Substitutions in a nanobody against a PemK/MazF family toxin

The target is a type II toxin-antitoxin system PemK/MazF family toxin from Paenibacillus.

Target sequence: MTRSIGTRYCRGDIWVAKFSYYEDPTQYKMRPVIIISNDMLNESDDVIILAPITSARPRNDYDVVIDYWEDAGLDRASCIRVSKLTSFHKTFLKVKIGTLQSTDLESVLRVASSMFV

Starting nanobody, numbered sequentially along the chain: QVQLQESGGGLVQPGGSLRLSCAASGSISDIDVVGWYRQAPGKQREPVAISDNVDLSFYAEPVKGRFTISRDNAQNKVYLQMNSLKPEDTAVYYCWLERKSSSDESWGQGTQVTVSS

The two are predicted to dock like this:
């Protein structure tokens, strides 16, 4: 069951979030993000841990190419910048646009884990 | 100090179309994000579509490909074109906006959309 504003936030879900530019914090860009934090944390806290999605080419080994981007609800080939993990308050997530396929989520979680070993 | 007034709701058969309109008045400077939410009976209010200040649009998964948000900044109006309507689209639809400081939101009173044979 989905709630208004307090919608269930599940690992692997793709949302659009509002981000400000580094150079000018009064400018905002809406961009897709992927929820990486597990369901227990998402349920128990006001904060969600997520990573941004971009249509730019991968820059390094911590950018994960999304193999099934269309099935995930994205408009074009995209990658996840896993090294840019960010904690956001749930209210910054504006609309859910899709969910990663399981194999893509597994790749994301593997890369995310590797950053800490 | 922003007043939002929706119109265009009504009763329509499955497969039909409706166009919702939202007129904004009052202190309307620095509007950043505009959008539509809906609330079905017994359910939480949920986001449907949003449009940012550079004309990018994002849609909730259940309505993608069927609904189109647009805005007329000269007339301070926001529209939601709803095509291929289904019974599960039955809800009160609310116009919504957010100023650049994400903490300043405004809501309309809602307009009923009923999709039924």
């Amino acid at each position: 069951m989905t709630r208004s504003i307090g919608t269930r936030y599940c690992r692997g879900d793709i949302w659009v979030a509002k981000f400000s530019y580094y150079e000018d914090p009064t400018q905002y860009k809406m961009r897709p993000v992927i929820i990486i934090s597990n369901d227990m944390l998402n349920e128990s806290d006001d904060v969600i841990i997520l990573a941004p999605i971009t249509s730019a080419r991968p820059r390094n080994d911590y950018d994960v190419v999304i193999d099934y981007w269309e099935d995930a609800g994205l408009d074009r080939a995209s990658c996840i910048r896993v090294s840019k993990l960010t904690s956001f308050h749930k209210t910054f997530l504006k609309v859910k646009i899709g969910t990663l396929q399981s194999t893509d989520l597994e790749s994301v979680l593997r890369v995310a884990s590797s950053m800490f070993v | 100090q922003v007043q939002l007034q929706e119109s265009g709701g009504g009763l329509v058969q499955p497969g039909g179309s409706l166009r919702l309109s939202c007129a904004a008045s009052g202190s309307i400077s620095d509007i950043d994000v505009v959008g539509w939410y809906r609330q079905a009976p017994g359910k939480q209010r949920e986001p449907v579509a949003i449009s940012d200040n550079v004309d990018l649009s994002f849609y909730a998964e259940p309505v993608k490909g069927r609904f189109t948000i647009s805005r007329d900044n000269a007339q301070n109006k926001v529209y939601l074109q709803m095509n291929s309507l289904k019974p599960e689209d039955t809800a009160v639809y609310y116009c919504w906006l957010e100023r650049k400081s994400s903490s300043d939101e405004s809501w309309g009173q809602g307009t009923q959309v009923t999709v039924s044979s």

All structures, and all judgments of whether binding rises, falls or holds, are computed rather than measured.

1. The first candidate is D52L/S102A. In the starting nanobody, the initial parent, CDR2 residue D52 rests against target M30, and CDR3 residue S102 grazes target K18 and F92. Predicted binding is diminished by the pair. No reliable binding pose emerges, and neither substitution can be singled out as the cause.

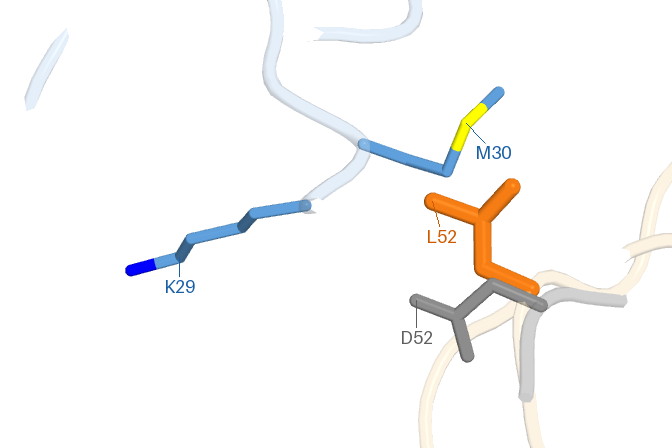
D52L is overlaid on the parent's pose near target K29 and M30, with the old side chain gray, the new one orange and target residues blue. Only one of the repeated predictions is pictured each time, with dashes for its possible hydrogen bonds; the text goes by what most predictions agree on, which may be fewer bonds.

2. V33F enlarges a CDR1 residue that lightly touches target K18 and M30. Modelled binding stays about where it was, and the parent is kept. The ring lies against target K18, Y28, K29 and M30, but binder P47 loses its packing with target K94, as does binder D52 with M30. The gains and losses may cancel.

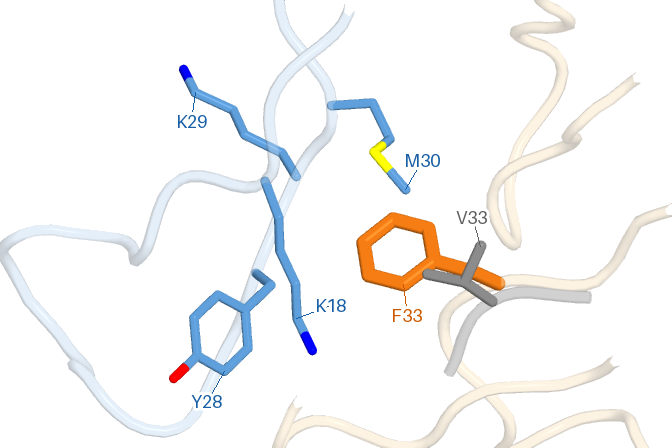
V33F is shown with target K18, Y28, K29 and M30.

3. E98S replaces a CDR3 glutamate that forms salt bridges with target K18 and K94. The model expects binding to fall. The candidate cannot be placed with confidence, plausibly because a short, neutral serine cannot pair with the two positive lysines.

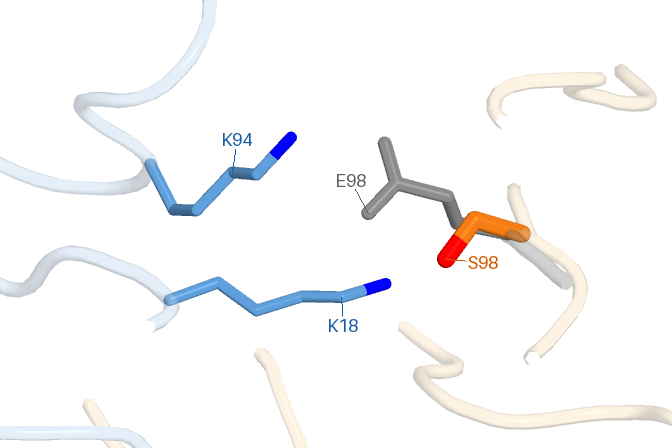
E98S is overlaid on the parent's pose beside target K18 and K94.

4. F58W alters the CDR2 ring that sits on target V16 and M30. The candidate is predicted to bind about as well as the parent, which is retained. Tryptophan covers the same two residues in a different pose, suggesting that this hydrophobic patch accepts a larger ring without rewarding it.

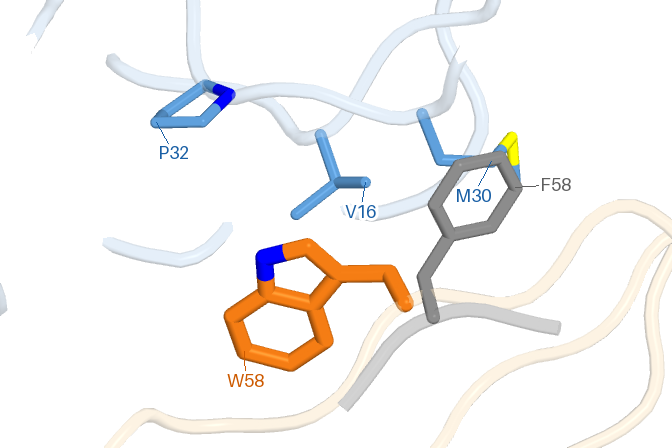
F58W is shown with target V16, M30 and P32, with the parent overlaid on the new pose.

5. E98Q puts an amide in place of the carboxylate that pairs with target K18 and K94. The change badly hurts predicted binding, leaving no dependable pose. Glutamine has nearly the same size and shape as glutamate, so the negative charge is probably what matters here.

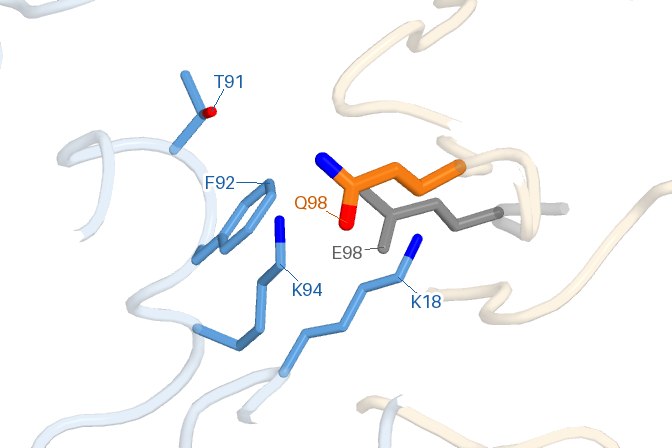
E98Q is shown with target K18, T91, F92 and K94.

6. F58V swaps the ring on target V16 and M30 for a small, branched side chain. The candidate is expected to rank far below the parent as a binder. Its placement is uncertain; valine is hydrophobic but probably too short to cover the patch.

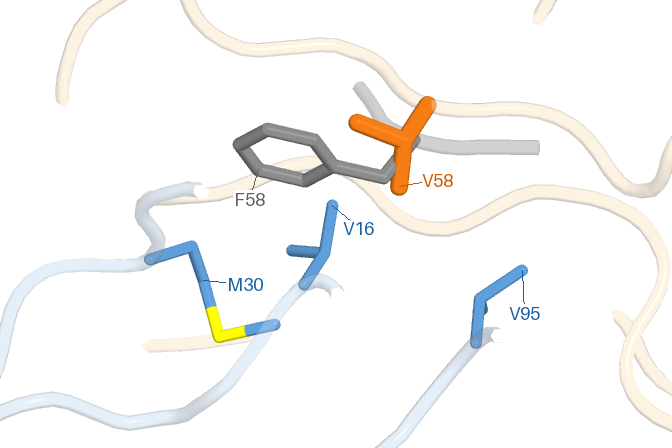
F58V is shown with target V16, M30 and V95.

7. Here F58M is examined, at the same contact with target V16 and M30. Computed binding is greatly diminished, and no convincing pose is found. Since tryptophan is tolerated while valine and the longer, flexible methionine are not, the patch appears to need a broad aromatic face.

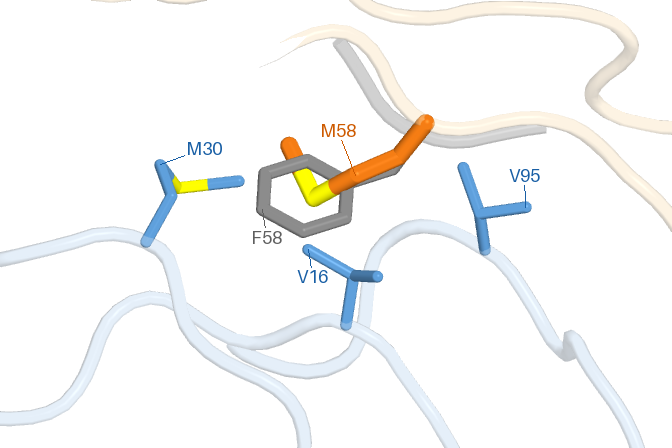
F58M is shown with target V16, M30 and V95.

8. D30N neutralizes a CDR1 residue that has no stable contact with the target. Predicted binding gets better, and this candidate becomes the parent. The asparagine makes no lasting contact either, so direct interactions do not explain the gain.

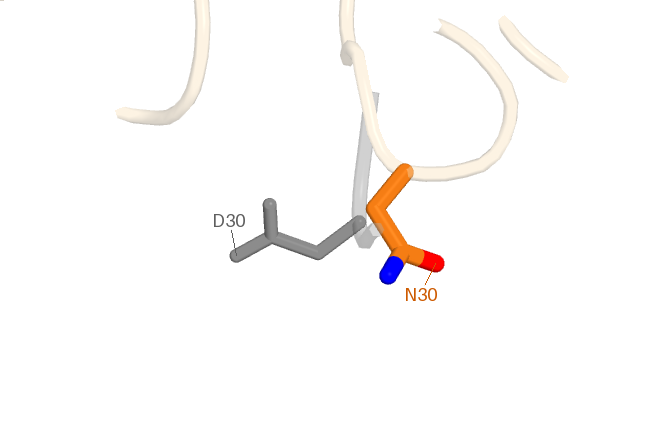
D30N is shown, with no target residue close enough to draw.

9. D32E lengthens a CDR1 aspartate that lies against target K18 and Y28, with a salt bridge to the former and a backbone hydrogen bond to the latter. The model expects binding to fall. Glutamate keeps only the packing on Y28, although binder R99 gains a backbone hydrogen bond to K18. The longer acid may fit poorly, retaining a charge without its partner.

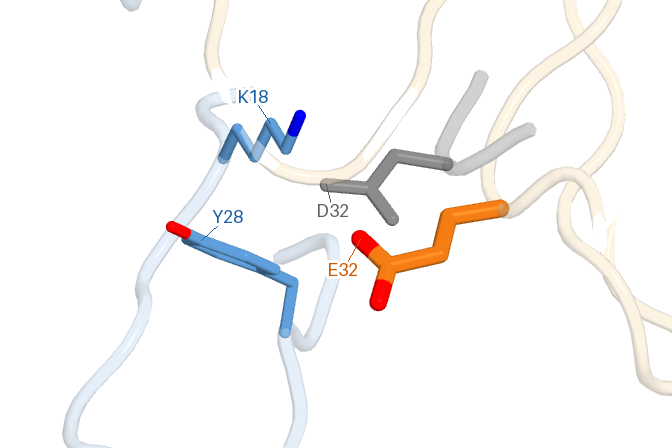
D32E is shown with target K18 and Y28.

10. D32Y/S103P replaces that same aspartate at target K18 and Y28, along with a CDR3 serine that has no regular target contact. The candidate is a stronger predicted binder and becomes the parent. Y32 makes no persistent contact and P103 only brushes target K18, but the pose shifts. Binder D52 now hydrogen bonds to the backbone of target M30, while binder E61 forms a salt bridge with target K96 and leans on I97. Binder I50 loses its packing with target K94, and binder K100 its backbone hydrogen bond to K18. The benefit may come from this repositioning, though neither substitution can be credited alone.

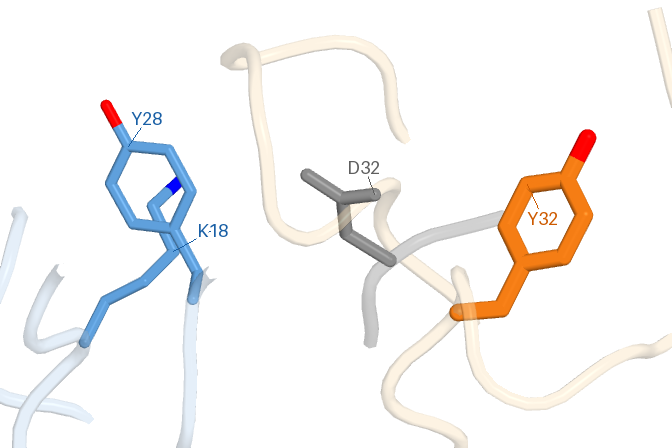
D32Y is shown with target K18 and Y28.

11. L56F enlarges a CDR2 leucine that just reaches target M30. The change severely hurts modelled binding. No trustworthy pose results, so the cause is unclear, but a rigid ring may crowd this edge of the hydrophobic patch.

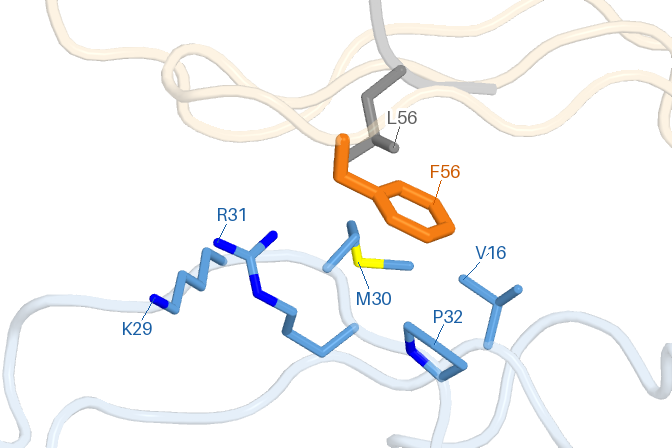
L56F is shown with target V16, K29, M30, R31 and P32.

12. V33T introduces a hydroxyl where the parent's valine now rests on target M30. In the prediction, the candidate ranks below the parent. Threonine still meets M30, and binder I50 regains contact with target K94. A polar group probably suits the methionine less well, consistent with the earlier tolerance of nonpolar phenylalanine.

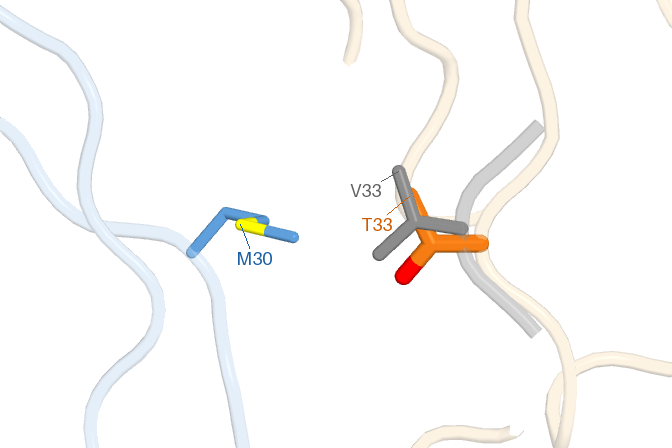
V33T is shown with target M30.

13. Here F58V/R99H is examined. Binder F58 now covers target V16, M30, P32 and I97, while R99 in CDR3 skims target K18. Predicted binding is sharply diminished, with no reliable pose. F58V alone is very damaging in the starting design and could account for this; the effect of R99H is unresolved.

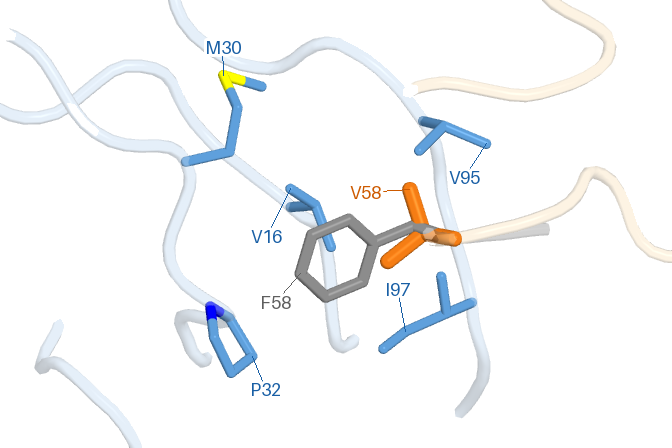
F58V is shown with target V16, M30, P32, V95 and I97.

14. K100R changes a CDR3 lysine that lies against target Y28. Computed binding gets worse. Arginine hydrogen bonds to the backbone of Y28 instead of packing against it. Binder I50 gains contact with target K94 and binder R99 a backbone hydrogen bond to K18, but binder E61 loses its salt bridge to target K96. The charge is conserved, so lysine's slimmer shape may be the better fit.

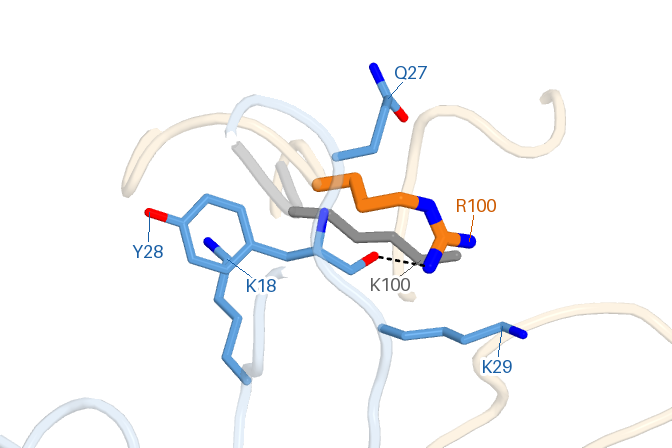
K100R is shown with target K18, Q27, Y28 and K29.

15. Y59K replaces a CDR2 tyrosine in faint contact with target V95, K96 and I97. The model expects binding to fall steeply. Lysine keeps those faint contacts, yet binder E61 loses its salt bridge to K96 and its packing against target I97 and G98. The tyrosine may support this stretch of the binder, or a positive charge near K96 may be unfavorable.

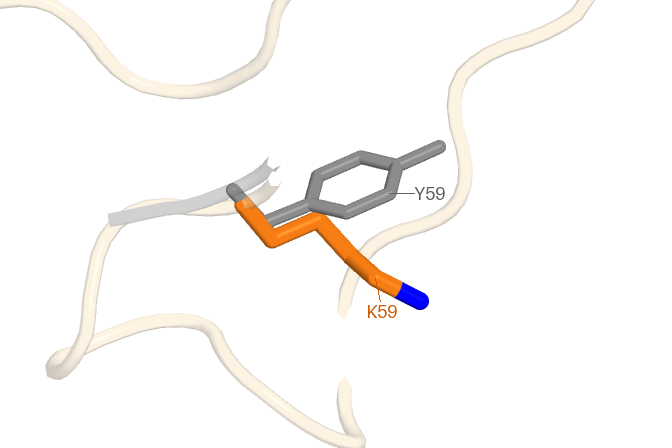
Y59K is shown, with no target residue close enough to draw.

16. E98Q/S101Y alters both the glutamate paired with target K18 and K94 and a CDR3 serine that grazes target T26 and Y28. The candidate is predicted to be a far weaker binder, and its pose is unresolved. This echoes E98Q alone, pointing to the lost charge; the tyrosine's own effect is unknown.

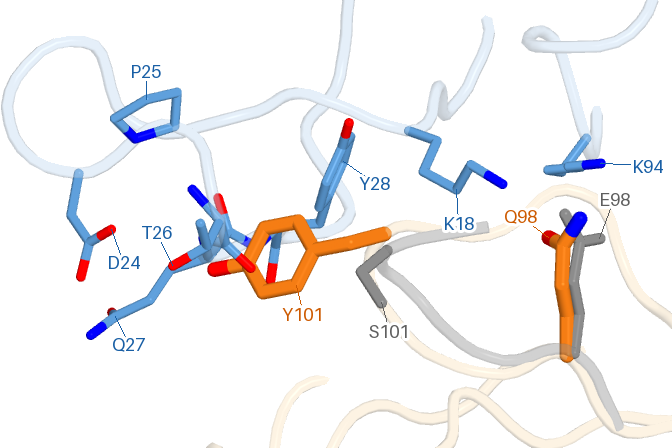
E98Q/S101Y is overlaid on the parent's pose near target residues including K18, T26, Y28 and K94.

17. V54P puts proline at a CDR2 position with no sustained target contact. The change helps predicted binding and is carried forward. Proline has no steady partner either, but binder Q44 now meets target I5, binder E98 adds a salt bridge to target R3, and binder R99 gains a backbone hydrogen bond to target K18. Proline restricts the backbone, so it may act indirectly by shaping the loop.

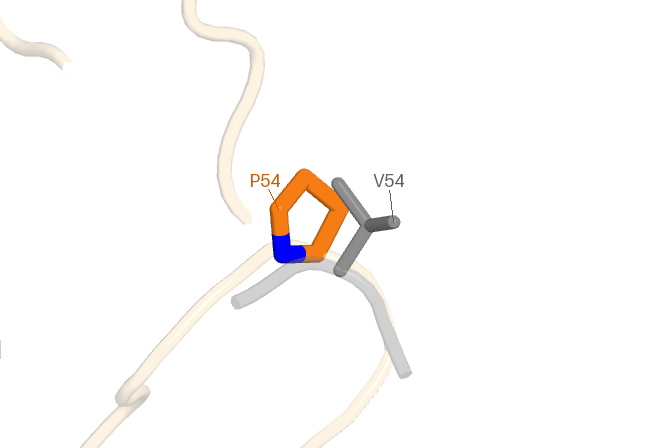
V54P is shown, with no target residue close enough to draw.

18. S102P replaces a CDR3 serine that now makes a backbone hydrogen bond to target K18. The candidate is expected to rank far below the parent. Proline loses that contact, and binder Q44, I50 and E98 lose their interactions with target I5, V16 and R3, respectively. Its constrained ring and missing amide hydrogen probably disrupt the backbone arrangement at K18.

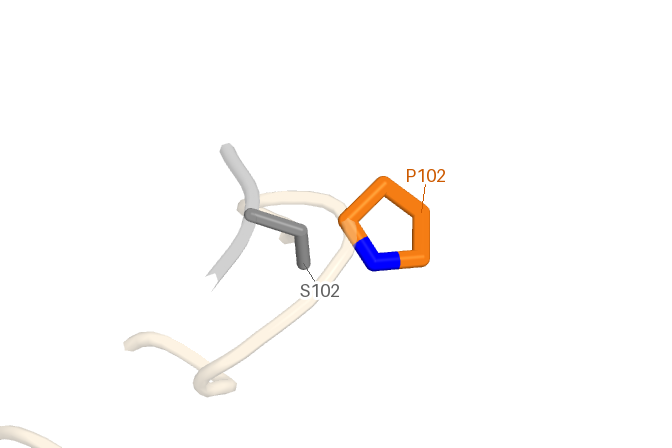
S102P is shown with the parent overlaid on the new pose and no target residue close enough to draw.

The best design overall is candidate 17, which carries D30N/D32Y/V54P/S103P. It is predicted to bind far better than the starting nanobody, with moderate confidence in the modelled interface.

Final sequence: QVQLQESGGGLVQPGGSLRLSCAASGSISNIYVVGWYRQAPGKQREPVAISDNPDLSFYAEPVKGRFTISRDNAQNKVYLQMNSLKPEDTAVYYCWLERKSSPDESWGQGTQVTVSS

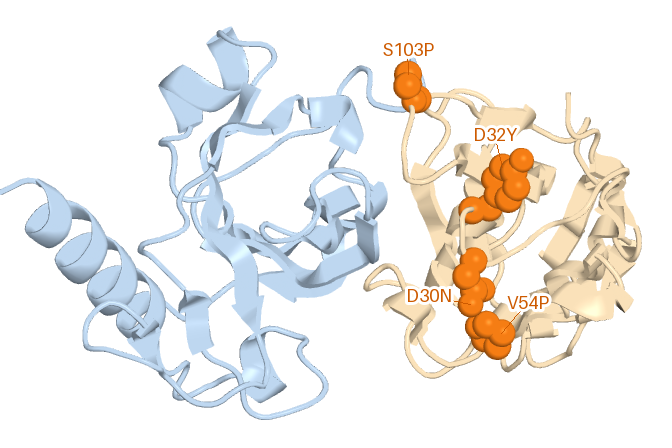
The final complex is shown with the target pale blue, the binder pale orange and the side chains that differ from the start as orange spheres.

The predictions favor a binder with two anchors: a negative glutamate at position 98, facing target R3, K18 and K94, and an aromatic ring at 58, covering target V16 and M30. Around these, they prefer a nonpolar residue at binder position 33 against target M30, lysine at 100 against target Y28, and a CDR3 backbone able to hydrogen bond to target K18. They disfavor neutralizing binder position 98, removing the ring at 58, and introducing glutamate at 32, phenylalanine at 56, lysine at 59 or proline at 102. The predicted gains come from loop positions with little or no target contact after substitution (D30N, V54P and the D32Y/S103P pair), with both anchors left intact.